Q: The target is the nitrogenase molybdenum-iron protein alpha/beta subunit from Streptosporangium, or possibly one domain of it.

Target sequence: MTDIADEIADWLYPTIEREMNGAQVLAKDGDLLRNLGEKTLGPGGGERFIDHISGSSQVKLNIIQRYLATRETVVAFRERIASGEPLSTEDTLAFTRATIRDETLSEVLSYLAAGYYLRPGFREEWRPTPP

The starting design is a 94-residue minibinder: MNYEEIKKEHEKLLERGNPTPEEVMKLFWARLIEVFDYMPSPDSDPDEVFSQIDESLQLVKDLAKVATDEKAEQLLAAYLHIFETIKEIAKAAN

Computed backbone of the complex, before any changes:
Amino acid sequence: MTDIADEIADWLYPTIEREMNGAQVLAKDGDLLRNLGEKTLGPGGGERFIDHISGSSQVKLNIIQRYLATRETVVAFRERIASGEPLSTEDTLAFTRATIRDETLSEVLSYLAAGYYLRPGFREEWRPTPP
Amino acid sequence: MNYEEIKKEHEKLLERGNPTPEEVMKLFWARLIEVFDYMPSPDSDPDEVFSQIDESLQLVKDLAKVATDEKAEQLLAAYLHIFETIKEIAKAAN
Repeated sequence: MTDIADEIADWLYPTIEREMNGAQVLAKDGDLLRNLGEKTLGPGGGERFIDHISGSSQVKLNIIQRYLATRETVVAFRERIASGEPLSTEDTLAFTRATIRDETLSEVLSYLAAGYYLRPGFREEWRPTPP
Repeated sequence: MNYEEIKKEHEKLLERGNPTPEEVMKLFWARLIEVFDYMPSPDSDPDEVFSQIDESLQLVKDLAKVATDEKAEQLLAAYLHIFETIKEIAKAAN
């Protein structure tokens, strides 16, 4: 695998799944987490802490799934072009939009991966470049 | 479980490797209670609070390197998430 975004997606998706699955188990006995949230965040903090621990992972997985679907679309268009198939105007616009989305989501994956730097298998070259 | 017992159990699990889900939960619920009691202490020093959180992250990270049981891996990932979240909350408060 030579594309950094594909490497990130392959590593990050199961990494976040482990986090989400573990968080769901811990949330079933959430009195400790709720008490911690109340103590550190004040009134209502317990529910906010539980919601964050339990739910934040799914949003990140959804972003990765969108990247993967977009990459699949881009690859499919590239294969059609490589085979000599002319693209309609509608398909050309769709390919252009998918390409731009792919570039954007690839950058987003670098930012997501950087937040998981403590997890086994993280590679430093995945960090986004400084502005 | 107190701090000395937590450290002793952590060393035992590291040496043996492959902690079970039950061992992970017992250890890190005990550690969460300990950190939880420490943070609101009237004697709490912010540098010491961060030191305790960082030690907790290291304890989880160490076991994650030697865990092979799927459920244990999931729990360790969740405890990392929890301690990381506590650290961010502590940063915002200081």

Where do they meet?

A: The binder's fourth helix lies against target helices bearing Glu19, Leu26, Phe49 and Ile53. Its second helix covers the target from Leu26 to Lys39, while its third and fourth reach a target loop containing Leu118, Arg119 and Pro120. All the structures, like every gain, loss or neutral effect discussed here, are computational estimates, not measurements.

Q: Call the best design so far the baseline, with each candidate built from it. True or false: Leu80Gln in the starting binder changes binding very little.

A: False; predicted binding deteriorates sharply. Leu80, on the binder's fourth helix, rests against target Arg119. With glutamine there, the binder cannot be placed reliably on the target, so there are no new contacts to explain the loss. Leucine stays.

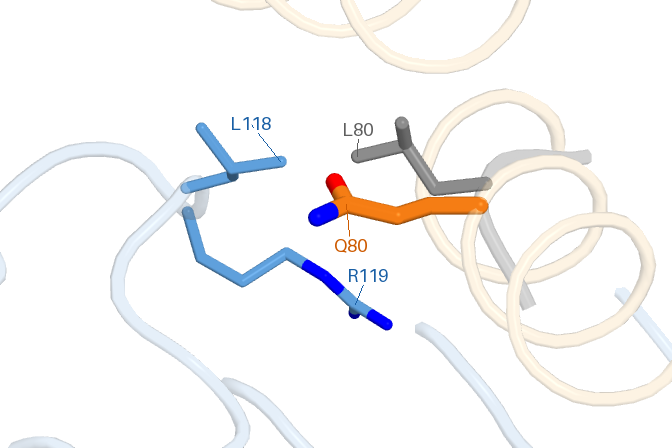
Leu80Gln is shown by target Leu118 and Arg119, with the old side chain gray, the new one orange and target residues blue. Dashes in these pictures mark polar contacts in a single prediction; the text counts only contacts that most of the models share.

Q: What is the expected outcome of Trp29Asn?

A: Probably improved binding. The tryptophan on the second helix touches target Leu26, Leu32 and Leu33, whereas asparagine reaches only Leu32. However, binder Met25 now meets target Leu26 and Asp29, and binder His81 gains a hydrogen bond to target Ser57, though some packing elsewhere is lost. Removing the bulky ring may let the binder settle more favorably. This candidate becomes the baseline.

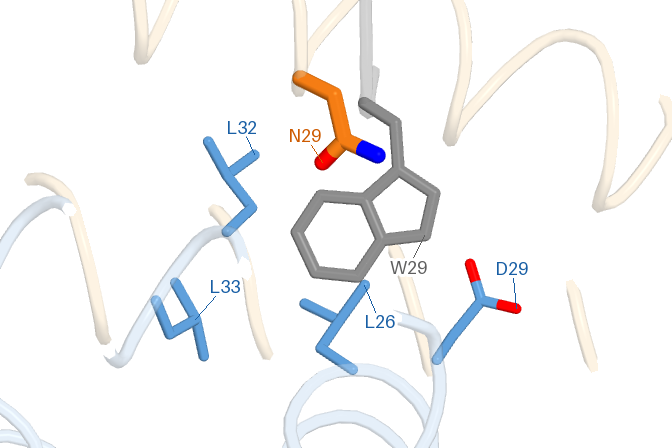
Trp29Asn is shown with target Leu26, Asp29, Leu32 and Leu33.

Q: Following Leu80Thr, how does the binder compare with the baseline?

A: It is predicted to bind comparably. In this baseline, leucine touches both Leu118 and Arg119 of the target, and the shorter threonine keeps only Arg119. That suggests reaching Leu118 from here is dispensable. With no clear gain, the substitution is not kept.

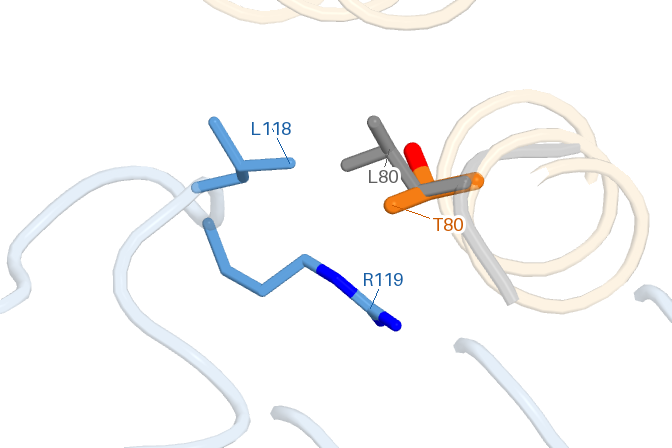
Leu80Thr appears beside target Leu118 and Arg119.

Q: Say what Tyr79Met does to the interaction.

A: It loosens the modelled interaction. Tyr79, on the binder's fourth helix, lies against target Leu26, which methionine only grazes. Binder His81 also loses its hydrogen bond to target Ser57. A broad, rigid ring probably covers the leucine better than a flexible chain does, and tyrosine is retained.

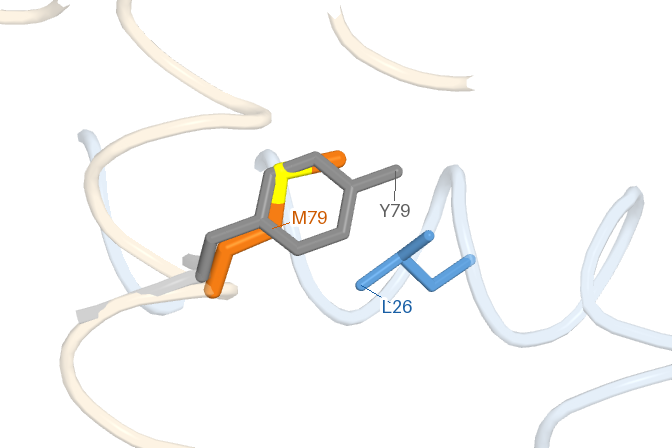
Tyr79Met is drawn with target Leu26.

Q: True or false: Leu80Tyr makes little difference relative to the baseline.

A: False; computed binding weakens. Tyrosine meets target Leu118 and Arg119, just as leucine does. Binder Leu57 loses its contact with target Leu118, but other packing appears elsewhere, so the contacts offer no clear explanation. The baseline stands.

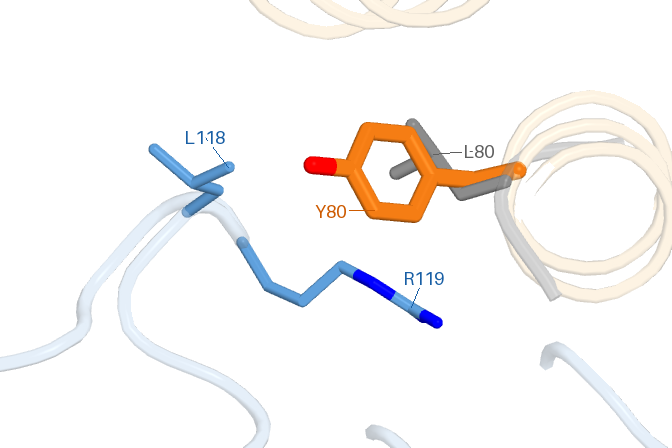
Leu80Tyr is shown near target Leu118 and Arg119.

Q: What should we expect from His81Asn?

A: Probably diminished binding. From the binder's fourth helix, His81 nestles against target Glu19 and Ile53, and forms hydrogen bonds with Ser56, Ser57 and the Ile53 backbone. Asparagine keeps only the Glu19 contact. It may be too short to fill the space beside Ile53, and histidine stays.

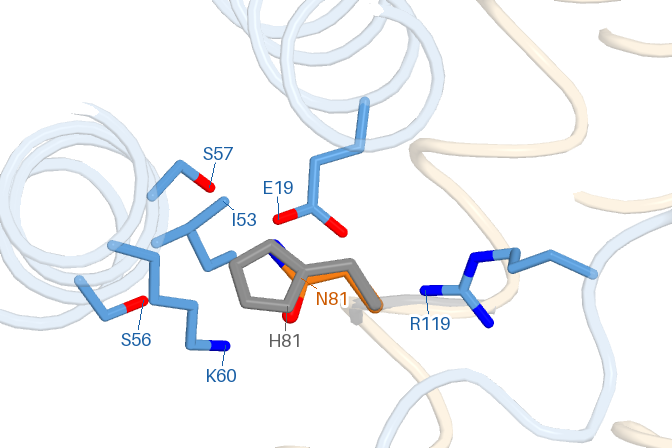
His81Asn appears with target residues including Glu19, Ile53, Ser56 and Ser57.

Q: With His81Met instead, how does the binder compare?

A: It is expected to bind about as well as the baseline. Methionine makes none of histidine's hydrogen bonds, yet it still touches target Glu19 and Ile53. Taken with the asparagine result, this suggests that filling the space against Ile53 matters more than the hydrogen bonds do. The baseline keeps histidine.

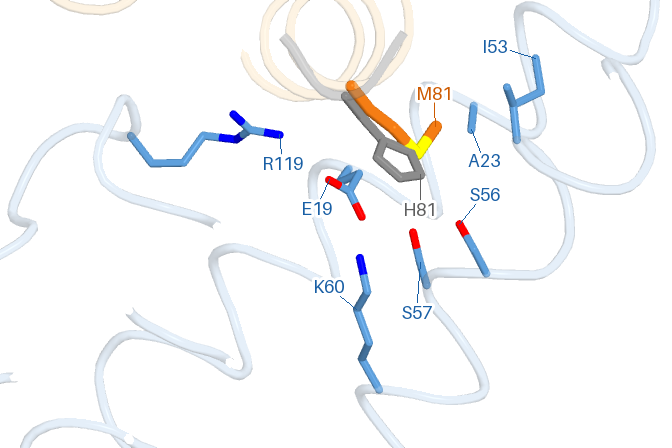
His81Met appears with target residues including Glu19, Ala23, Ile53 and Ser56.

Q: Say what Phe36Val and Pro40Val do together.

A: They tighten the predicted interaction. On the binder's second helix, Phe36 touches target Leu36 and Thr40, and valine keeps both while adding Lys39. Binder Pro40 only brushes target Lys39, whereas Val40 sits against Lys39 and Thr40. Binder Met39 also comes into contact with target Thr40. Compact nonpolar side chains may fit well against the threonine's methyl group and the lysine's hydrocarbon stem, though neither substitution can be credited alone. Both enter the baseline.

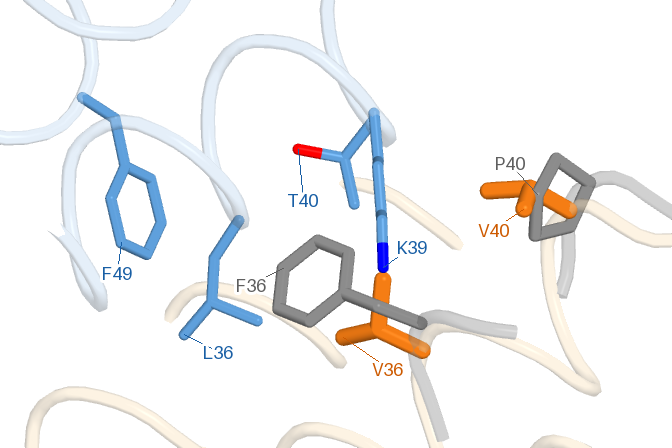
Phe36Val and Pro40Val are shown with target Leu36, Lys39, Thr40 and Phe49.

Q: True or false: combining Ile86Val with Ile89Ala leaves binding much as it is.

A: False; modelled binding deteriorates. Near the end of the binder's fourth helix, Ile86 meets target Phe49, and Ile89 meets target Thr40, Leu41 and Phe49. Val86 scarcely reaches Phe49, and Ala89 retains only a faint contact with Thr40. Shortening both probably leaves this hydrophobic patch poorly covered, although their separate contributions are unknown. Both isoleucines stay.

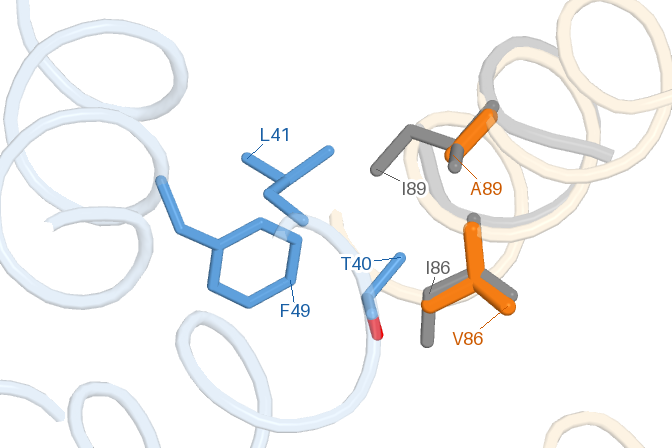
Ile86Val and Ile89Ala are drawn with target Thr40, Leu41 and Phe49.

Q: What is the expected outcome of Leu80Trp?

A: Probably weaker binding. Tryptophan adds target Leu118 to the Arg119 contact that leucine now makes. Meanwhile, binder Leu57, Ala64 and Thr85 lose touch with target Leu118, Pro120 and Ile53, respectively. The very large ring might disturb the surrounding fit, and it is not adopted.

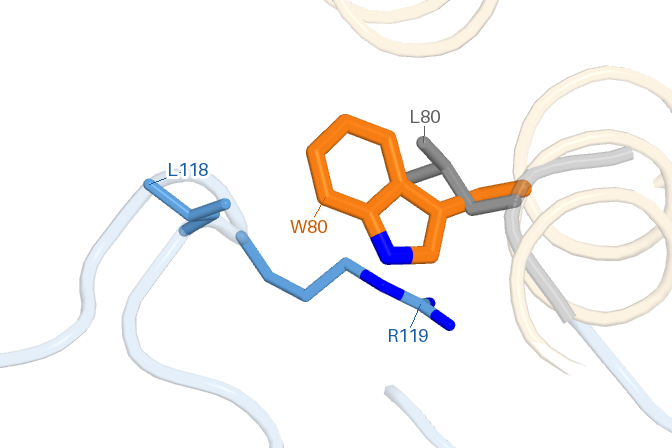
Leu80Trp is shown beside target Leu118 and Arg119.

Q: Following Tyr79Gln and Glu84Gln, how does the candidate compare with the baseline?

A: It is predicted to bind far worse. Binder Tyr79 covers target Leu26, but glutamine finds no stable partner on the target. Along the same helix, binder Glu84 forms a salt bridge with target Arg119, which becomes a hydrogen bond with the neutral Gln84. Losing hydrophobic cover and charge pairing together plausibly explains the large drop, but the share of each is unclear. Neither is kept.

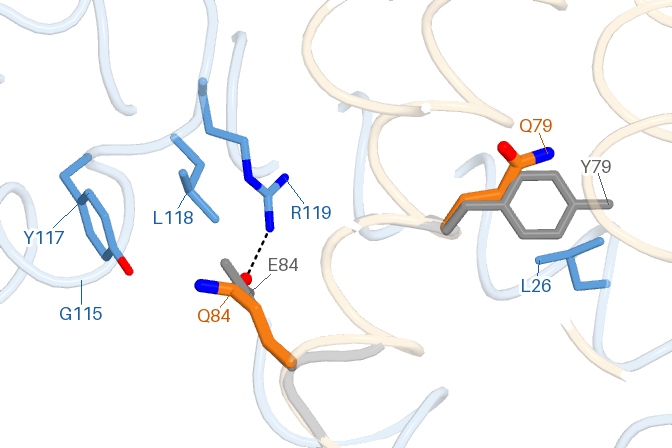
Tyr79Gln and Glu84Gln appear with target residues including Leu26, Leu118 and Arg119.

Q: Say what Lys61Ala does to the interaction.

A: It strengthens the computed interaction. This position on the binder's third helix touches target Leu118 with either side chain, so the contacts alone do not explain the gain. Perhaps a small nonpolar group suits the leucine better than a long, charged chain. Ala61 joins the baseline.

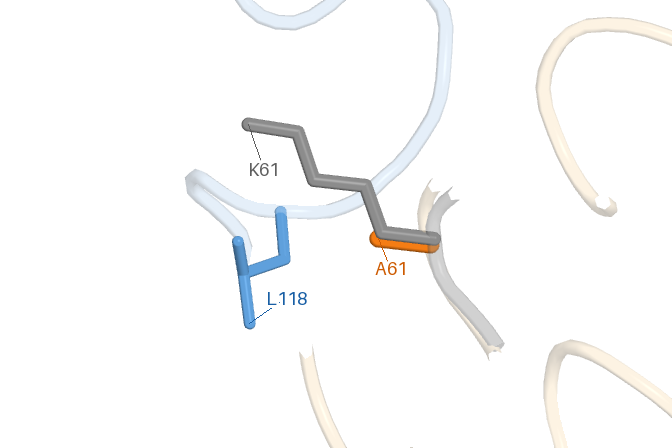
Lys61Ala is drawn next to target Leu118.

Q: True or false: Val36Asp changes binding very little.

A: True, according to the prediction. Valine touches target Leu36, Lys39 and Thr40. Aspartate keeps Leu36, gives up Lys39 and forms a hydrogen bond with Thr40. The new polar interaction may offset the lost packing. Valine remains in the baseline.

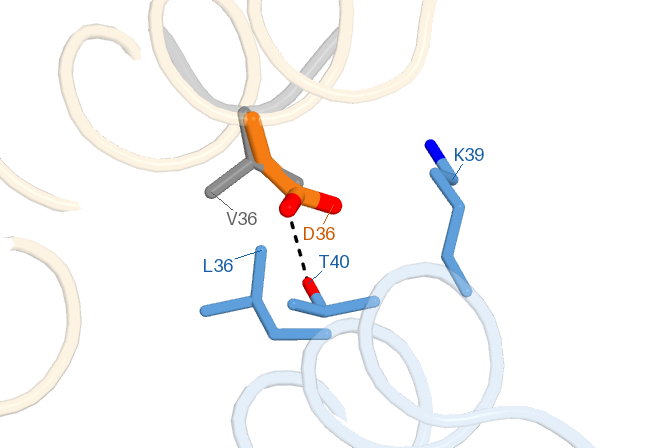
Val36Asp is shown with target Leu36, Lys39 and Thr40.

Q: What is expected of Leu57Lys?

A: Probably unchanged binding. From the third helix, either side chain lies against target Leu118, and lysine's hydrocarbon stem can presumably stand in for leucine. A hydrogen bond also appears between the backbone of binder Ala77 and target Arg119, without a clear overall benefit. Leucine stays.

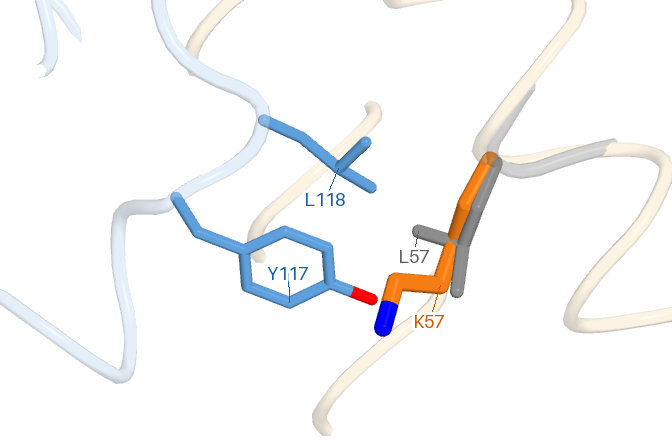
Leu57Lys appears beside target Tyr117 and Leu118.

Q: After Leu80Phe, how does the binder compare with the baseline?

A: Its predicted binding is similar. Phenylalanine keeps leucine's contact with target Arg119 and adds Leu118, while binder Leu57 loses its own contact with Leu118. That same loss accompanies tyrosine and tryptophan, so it cannot by itself explain their poorer results. Nor are aromatic rings ruled out here, although these candidates come from different baselines. Leu80 is retained.

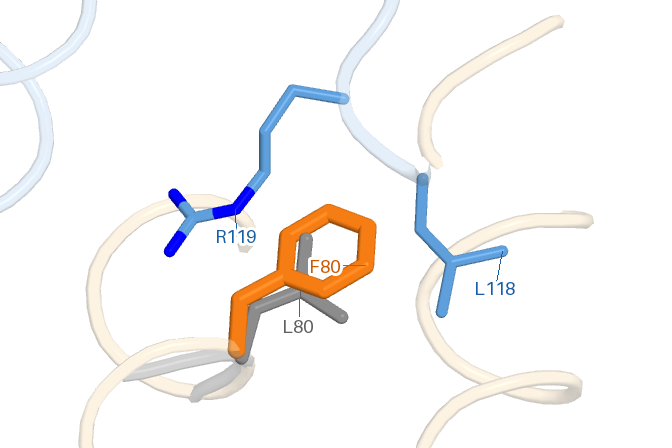
Leu80Phe is drawn with target Leu118 and Arg119.

Q: Say what Asp37Asn does.

A: Nothing notable; the modelled interaction holds. Asp37, on the binder's second helix, forms a salt bridge with target Lys39, and asparagine replaces it with a hydrogen bond. A neutral polar partner seems sufficient for this lysine. The baseline is unchanged.

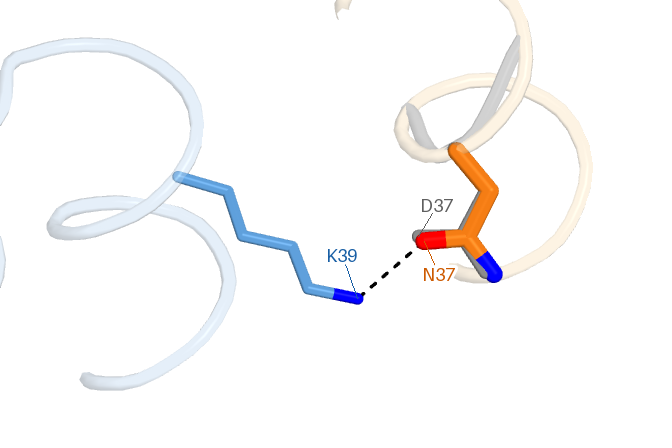
Asp37Asn is shown next to target Lys39.

Q: True or false: Ile33Glu together with Ile89Leu has little effect on binding.

A: True, as computed. On the second helix, glutamate touches target Leu32 as isoleucine does, perhaps through its methylene groups. Binder Leu89 loses target Thr40 but keeps Leu41 and Phe49, so that hydrophobic patch appears to stay covered. The result applies only to the pair, and neither is carried forward.

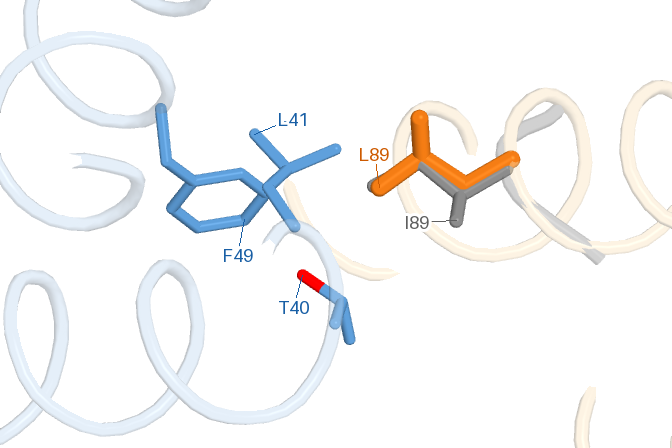
Ile89Leu appears with target Thr40, Leu41 and Phe49.

Q: What is the expected outcome of Lys65Leu with Ile82Tyr?

A: Probably diminished binding. On the third helix, Leu65 settles against target Pro120, which lysine hardly reaches. On the fourth, Tyr82 keeps isoleucine's contacts with target Leu33 and Phe49, adds Leu26 and forms a hydrogen bond with the Phe49 backbone. Binder Met25, however, loses target Leu26. Tyrosine may crowd the interface, but the contacts do not settle the cause, and either substitution could be responsible. Both are left out.

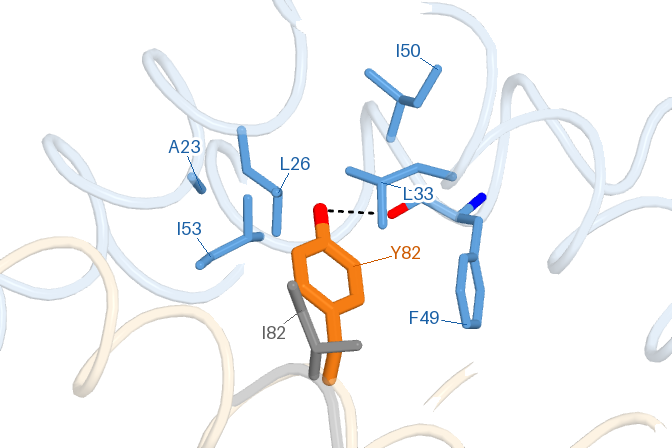
Ile82Tyr is shown among target residues including Leu26, Leu33, Phe49 and Ile53.

Q: Which design is best overall?

A: The one carrying Trp29Asn, Phe36Val, Pro40Val and Lys61Ala. It is predicted to bind far better than the starting design, and its interface is modelled with confidence.

Its sequence is: MNYEEIKKEHEKLLERGNPTPEEVMKLFNARLIEVVDYMVSPDSDPDEVFSQIDESLQLVADLAKVATDEKAEQLLAAYLHIFETIKEIAKAAN

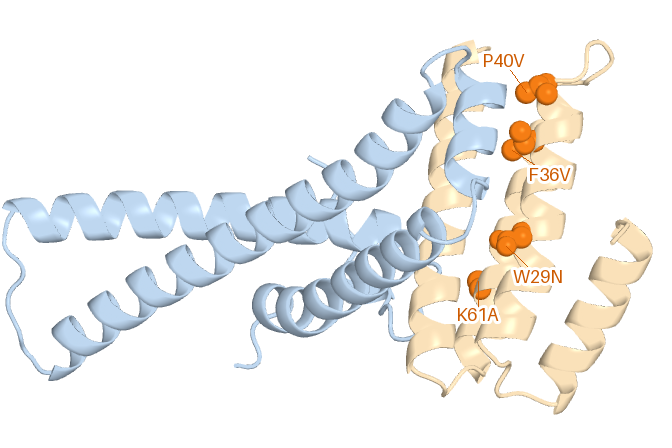
The whole final complex shows the target in pale blue and the binder in pale orange, with side chains that differ from the start as orange spheres.

Q: What does this target want from a binder?

A: The predictions favor an interface built around the binder's fourth helix. There they prefer a broad ring at position 79 over target Leu26, and a side chain at 81 that reaches target Ile53, either histidine or methionine. They also favor substantial aliphatic side chains at 82, 86 and 89 around target Phe49, and glutamate at 84 facing target Arg119, although the evidence for those positions comes only from paired substitutions.

On the flanking helices, they favor compact binder residues: asparagine at 29 beside target Leu32, valines together at 36 and 40 against target Lys39 and Thr40, and alanine at 61 by target Leu118. Charge appears negotiable at binder positions 36, 37 and 57.

The predictions argue against methionine at 79, asparagine at 81, shortening 86 and 89 together, pairing Leu65 with Tyr82, and especially glutamines at both 79 and 84. Position 80 follows no simple rule of size or polarity: leucine, threonine and phenylalanine are tolerated, while tyrosine, tryptophan and above all glutamine are disfavored.